# Reading a nanobody interface on ribosomal protein eS17

The surface our binder covers is made of short helical stretches and nearby loops, where nonpolar side chains lie among charged ones. It belongs to small ribosomal subunit protein eS17 from Nanoarchaeota, and the binder is a nanobody (VHH).

Target sequence: MGRILHSKFRRYADKILDKYQDIFTNDYKKNVKILNLVSRVPSKRLRNKVAGYITKQMKYRSPVS

Starting nanobody: QLQLVESGGGLVQAGGSMRLSCAASGFVNLFFTGWHRQAPGKQRELVAKIVFGGTYYDDSVKGRFTISRDNTKNTVYLQMNSLKVEDTAVYYCAAFDYDDDEPNKYWGQGTQVTVSS

All structures and outcomes here are model predictions, not experimental results. Residues are numbered sequentially along each chain, not by an antibody scheme. Each round changes the baseline, meaning the best design so far, and is judged against it.

## CDR3 and CDR2 against the target

Round 1 changes CDR3 with P103V. In this variant, the predicted interaction with the target is about the same. Proline rests on target V38, and valine reaches L37 as well. Elsewhere, binder Y56 gains contact with target K30, while binder E102 loses its salt bridge to target K19. These effects may offset each other, and P103 stays.

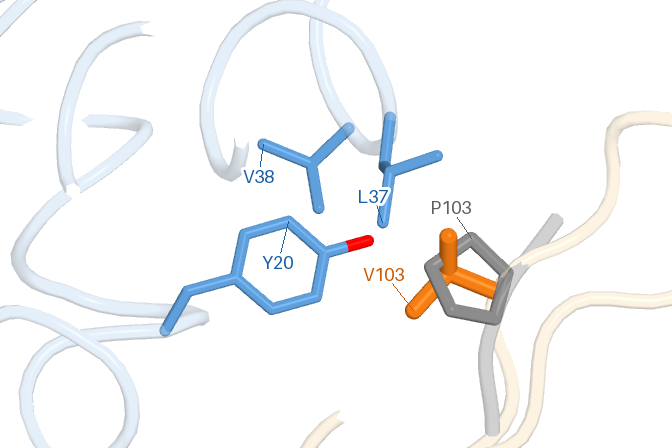
P103V near target Y20, L37 and V38, with the old side chain in gray, the new one in orange and target residues in blue. Each close-up shows one of several predicted models, with close polar atoms joined by dashes; the text goes by what most predictions agree on, which may be fewer bonds.

Round 2 makes K49R in CDR2. Owing to this change, the modelled complex weakens. K49 donates hydrogen bonds to the backbone of target D22 and F24, whereas the arginine variant cannot be placed reliably. Arginine keeps the positive charge, so the site probably depends on lysine's reach and compact tip. K49 stays.

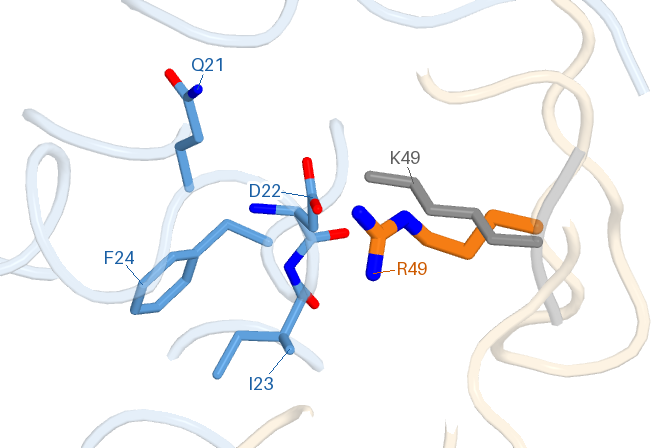
K49R laid onto the earlier design's pose, with target Q21, D22, I23 and F24.

In round 3, the binder is altered by Y57F, also in CDR2. Its predicted grip stays much as it was. Tyrosine only grazes target P63, V64 and S65, at the tail of the chain, and phenylalanine makes no lasting contact, although binder P103 now meets target Y20. The hydroxyl seems to contribute little, and the baseline stands.

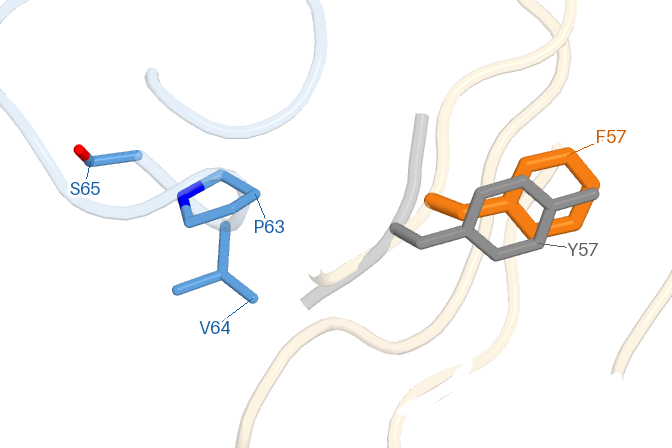
Y57F beside target P63, V64 and S65.

Following V51D in round 4, the target is expected to be bound less well than by the baseline. This CDR2 valine lies against target T25 and I34; with aspartate, no dependable binding arrangement emerges. A likely reason is the cost of stripping water from a carboxylate at a largely nonpolar contact. V51 is kept.

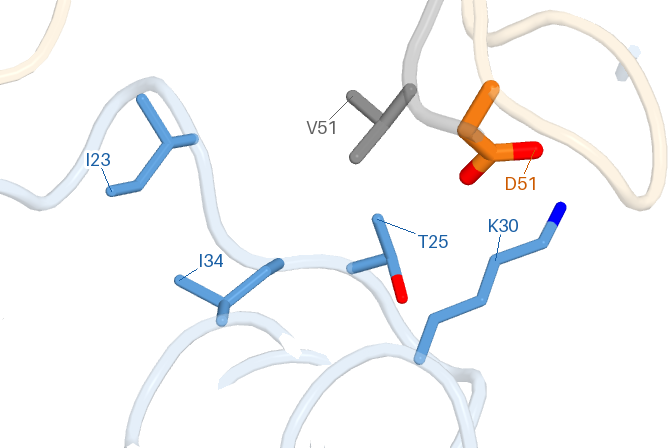
V51D superimposed on the earlier design's pose, with target I23, T25, K30 and I34.

## CDR2 and the helix bearing target K30

Round 5 combines F52D and G54D, and the variant shows a gain in predicted affinity. F52 lies across target K30, K33, I34 and L37. D52 gives up the two nonpolar partners but forms salt bridges with both lysines. G54 hardly reaches K30, whereas D54 rests against it and forms a salt bridge, despite the like charge of target D27 nearby.

The target's tail also engages: binder L46 and K49 touch V64, and binder Y57 makes a backbone-to-backbone hydrogen bond with S65. Charge complementarity plausibly drives the gain, though this round cannot divide the credit between the changes. Both enter the baseline.

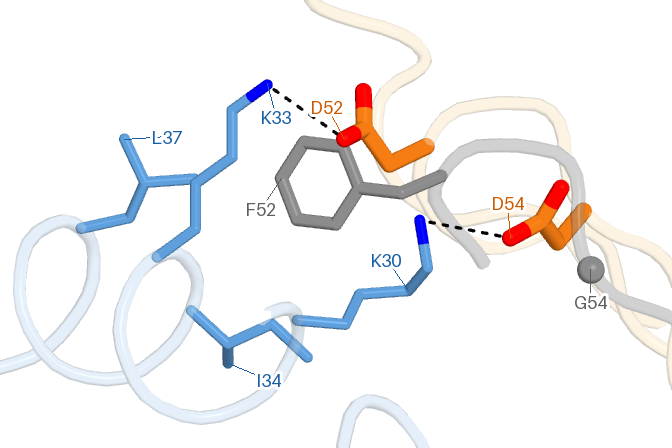
F52D and G54D with target K30, K33, I34 and L37.

## Around target I23 and its neighbours

Round 6 makes K49F. In this variant, the predicted interaction is greatly weakened. The baseline lysine hydrogen-bonds to the backbone of target D22 and F24 and now also touches V64. A phenylalanine side chain cannot donate those bonds, which may be why the model finds no convincing placement. The change is dropped.

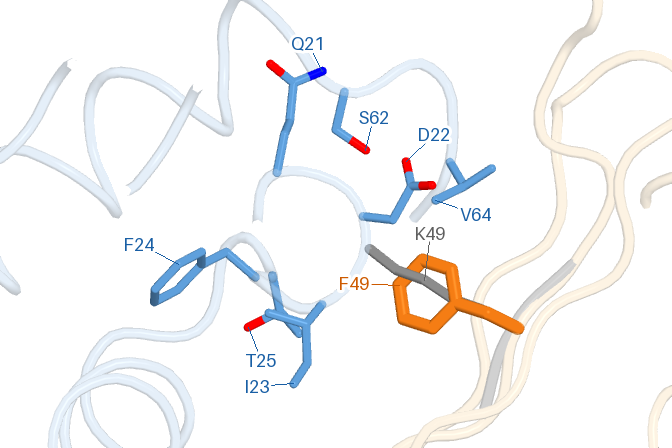
K49F laid onto the earlier design's pose, with target Q21 through T25, S62 and V64.

Round 7 makes K49W, and owing to it the modelled complex weakens sharply. Again the binder's position is uncertain. Tryptophan has a hydrogen-bond donor, but it sits in a bulky, rigid ring that probably cannot reach the backbone oxygens as lysine does. K49 remains.

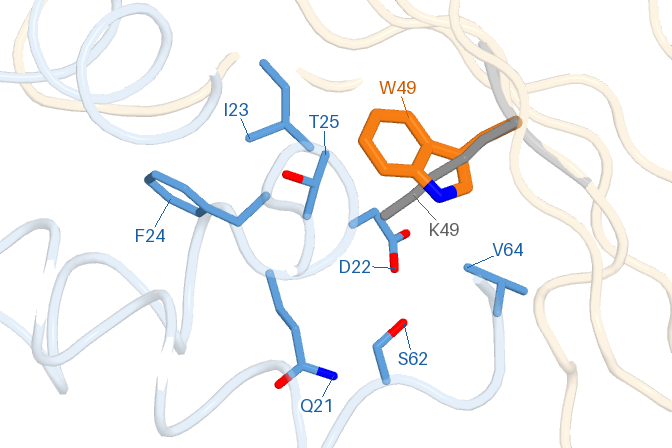
K49W overlaid on the earlier design's pose, with target Q21 through T25, S62 and V64.

In round 8, the binder is altered by F31S in CDR1. Its predicted grip is loosened severely. F31 covers a hydrophobic patch formed by target I23, I34 and L37, and the serine variant has no well-defined bound arrangement. A small polar side chain presumably forfeits the benefit of shielding that patch from water. F31 stays.

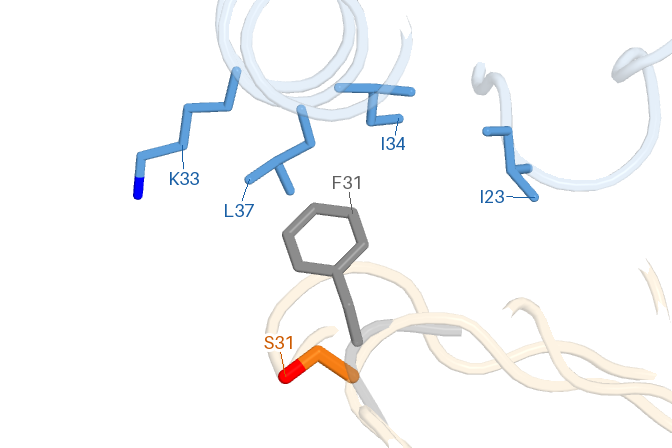
F31S with target I23, K33, I34 and L37.

Round 9 pairs K49T with N104D in CDR3. Following these changes, the target is expected to be bound far less well. Baseline N104 only brushes target K19, while K49 holds the target backbone, and the variant cannot be positioned with confidence. Threonine's short reach is the likelier cause, given the other results at position 49, but N104D is not tested alone. Neither is kept.

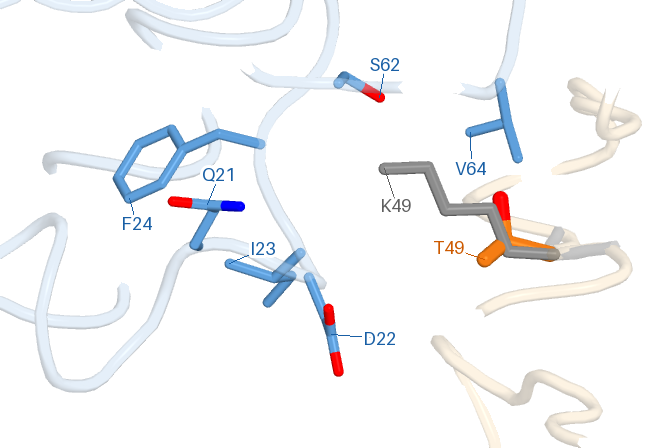
K49T laid onto the earlier design's pose, with target Q21 through F24, S62 and V64.

## From the target's tail to its helical face

Round 10 makes D58K in CDR2, and predicted affinity rises. Both aspartate and lysine merely skim target P63 and V64, so the contacts do not explain the result. Reversing a charge can act at longer range, but that is conjecture here. K58 joins the baseline.

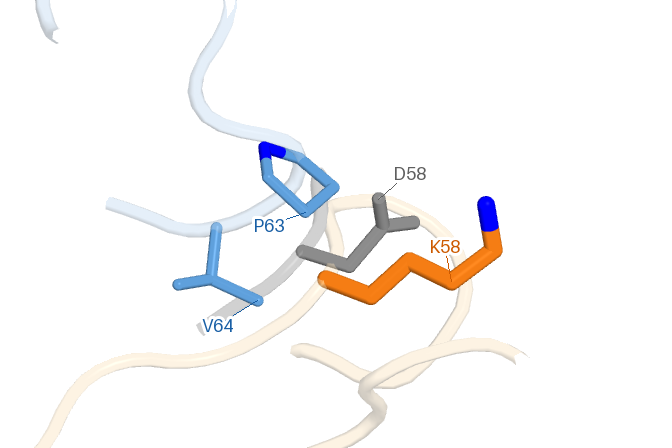
D58K beside target P63 and V64.

Round 11 makes F31K. In this variant, the predicted interaction is weakened. In the current baseline F31 lies on target K33, I34 and L37, but lysine finds no stable partner. Binder F32 leaves target D22 and picks up I34 and L37, and binder D52 gains a backbone hydrogen bond to target K30. These adjustments apparently fall short. Together with F31S, this suggests that position 31 needs hydrophobic bulk, and F31 is retained.

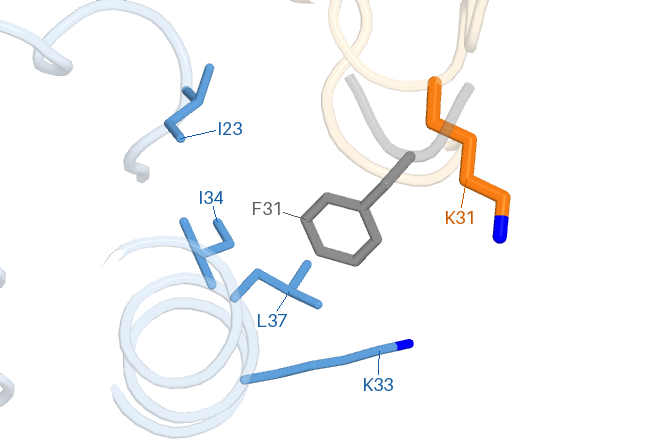
F31K with target I23, K33, I34 and L37.

## Side chains facing target D22, K30 and L37

Round 12 makes F96Y in CDR3. Owing to this change, the modelled complex strengthens. The ring keeps its contacts with target Y20 and I23, and tyrosine also touches D22 and hydrogen-bonds to it. Binder H36, in the framework, loses its own bond to D22, so the aspartate exchanges partners. The hydroxyl may be the better-placed donor, and it comes without sacrificing the ring's packing. Y96 is carried forward.

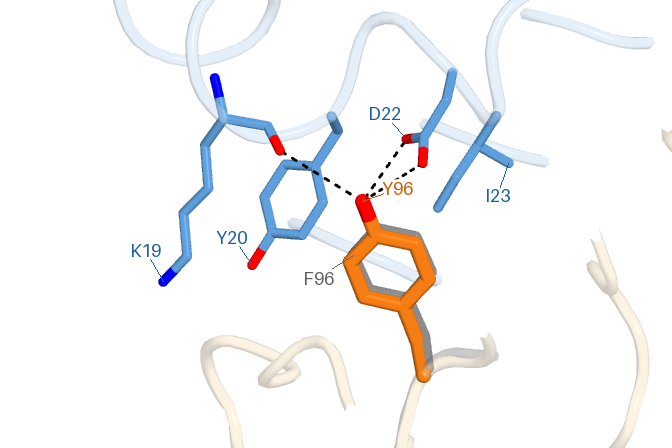
F96Y with target K19, Y20, D22 and I23.

In round 13, the binder is altered by D54G, restoring the starting residue. Its predicted grip is greatly loosened. Glycine has no side chain to replace the packing and salt bridge with target K30, and the model no longer settles on a bound position. Because D52 is still present, this round isolates D54 as important in this baseline; it does not tell us what D52 contributes. D54 stays.

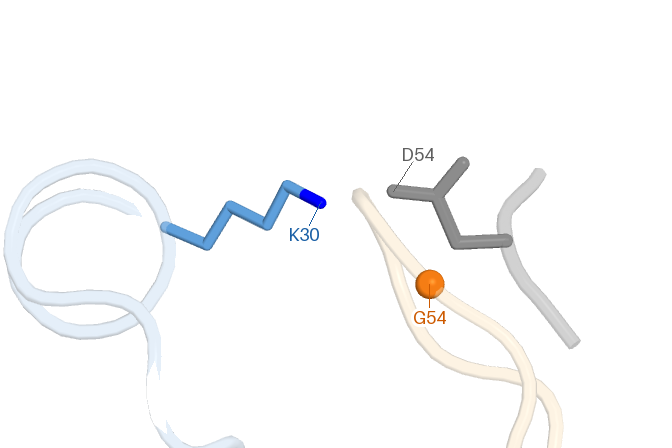
D54G beside target K30.

Following Y98M in round 14, the target is expected to be bound about as well as by the baseline. Either CDR3 side chain leans on target L37, although in the variant binder Y96 loses its packing against target D22. Nonpolar surface seems sufficient at position 98, with or without a ring. The baseline keeps Y98.

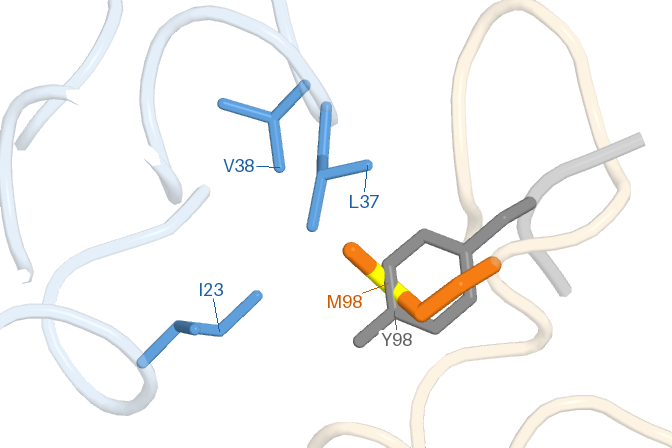
Y98M with target I23, L37 and V38.

Round 15 combines F32D in CDR1 with D101N in CDR3, giving a large loss of predicted affinity. F32 sits against target D22 and I23, while D101 scarcely meets target V38. The variant has no trustworthy placement. Aspartate at 32 would remove ring packing and bring a negative charge near D22, a plausible cause, though the two changes are not separated. Both are discarded.

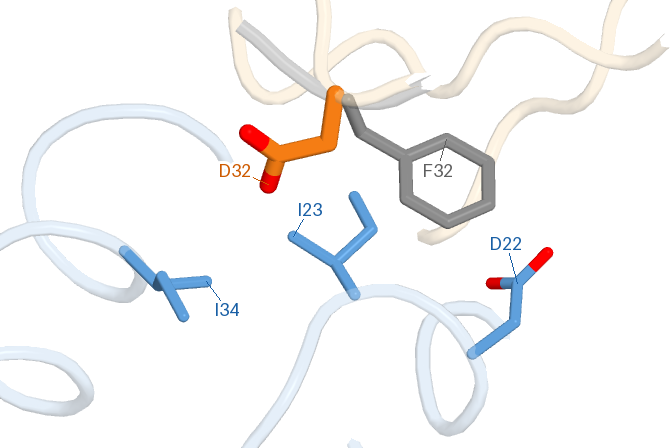
F32D superimposed on the earlier design's pose, with target D22, I23 and I34.

## Backbone and ring contacts at target S65 and Y20

Round 16 pairs Y57M with P103A. In this variant, the predicted interaction is essentially preserved. M57 keeps the backbone hydrogen bond to target S65. A103 keeps both the backbone hydrogen bond and the packing with target Y20, but loses V38. Nearby contacts in CDR2 shuffle, with binder D52 moving its packing from target K33 to K30. Bonds made through the backbone can survive a change of side chain, which probably explains the tolerance. The baseline is unchanged.

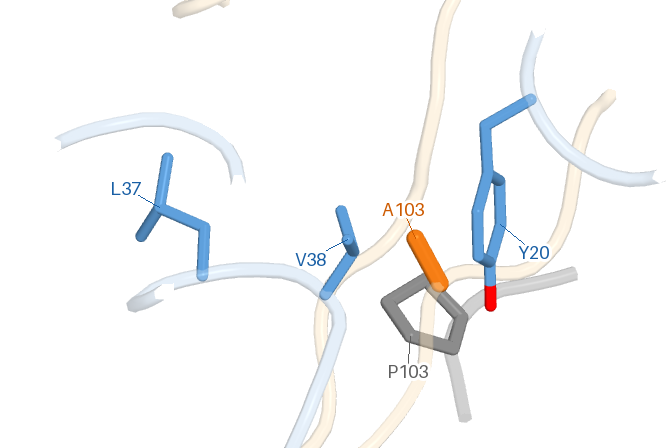
P103A with target Y20, L37 and V38.

Round 17 makes P103A alone, and the modelled complex holds about as before. This time alanine retains all of proline's contacts with target Y20 and V38. Binder Y98 adds contacts with target I23 and V38, and binder D52 shifts as in round 16. With valine also tolerated in round 1, the proline ring appears dispensable, but replacing it offers no clear gain and P103 stays.

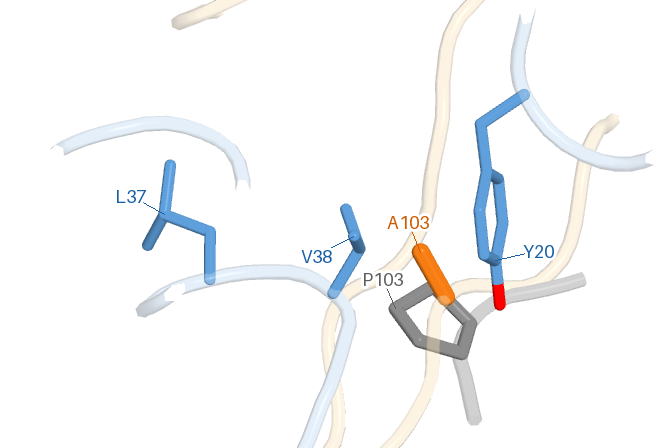
P103A as a single change, with target Y20, L37 and V38.

In round 18, the binder is altered by F32G and Y96F. Its predicted grip becomes far looser. G32 loses target D22 and only just reaches I23. F96 still rests on target Y20 and I23 but gives up D22, whose hydrogen bond returns to binder H36. Binder D52 gains contacts with target K30. Reversing round 12 should cost something, and removing the ring at 32 probably adds to it, in line with round 15. Neither change is adopted.

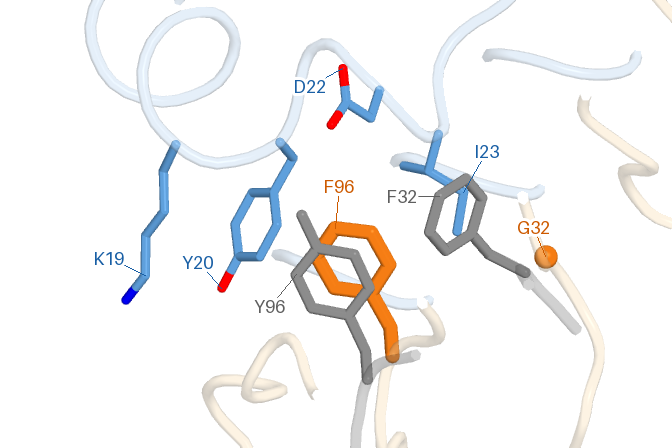
F32G and Y96F with target K19, Y20, D22 and I23.

## The interface as a whole

The best design is the baseline set in round 12, carrying F52D, G54D, D58K and F96Y. It is predicted to bind far better than the starting nanobody, and its interface is modelled with confidence.

Final nanobody: QLQLVESGGGLVQAGGSMRLSCAASGFVNLFFTGWHRQAPGKQRELVAKIVDGDTYYKDSVKGRFTISRDNTKNTVYLQMNSLKVEDTAVYYCAAYDYDDDEPNKYWGQGTQVTVSS

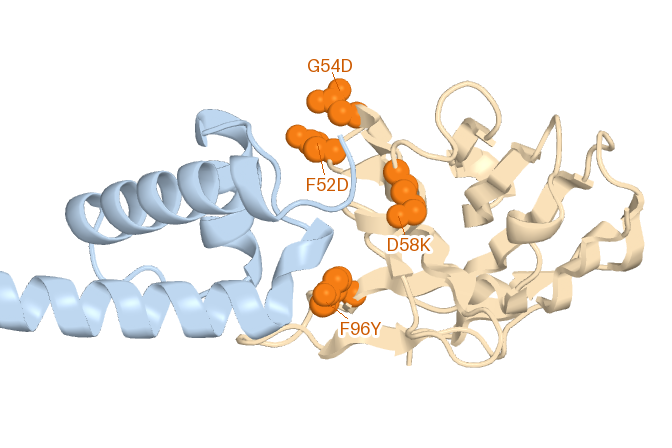
The whole final complex, with the target in pale blue, the binder in pale orange and side chains that differ from the start as orange spheres.

What does this target want from a binder? The predictions favor hydrophobic cover over target I23, I34 and L37, supplied by binder F31 with V51 and probably F32. They favor lysine at binder position 49, where it bonds to the backbone of target D22 and F24, and tyrosine at 96, which combines ring packing with a hydrogen bond to D22. Opposite target K30 and K33 they favor acidic side chains at 52 and 54, with the firmer evidence for 54. Lysine is also preferred to aspartate at 58, for reasons the contacts leave open.

Binder positions 57, 98 and 103 tolerate the nonpolar replacements tried. The predictions argue against replacing K49, even with arginine, against polar or charged side chains at 31 and an acid at 51, and against removing the carboxylate at 54. On the evidence of paired changes, the ring at 32 is also best kept.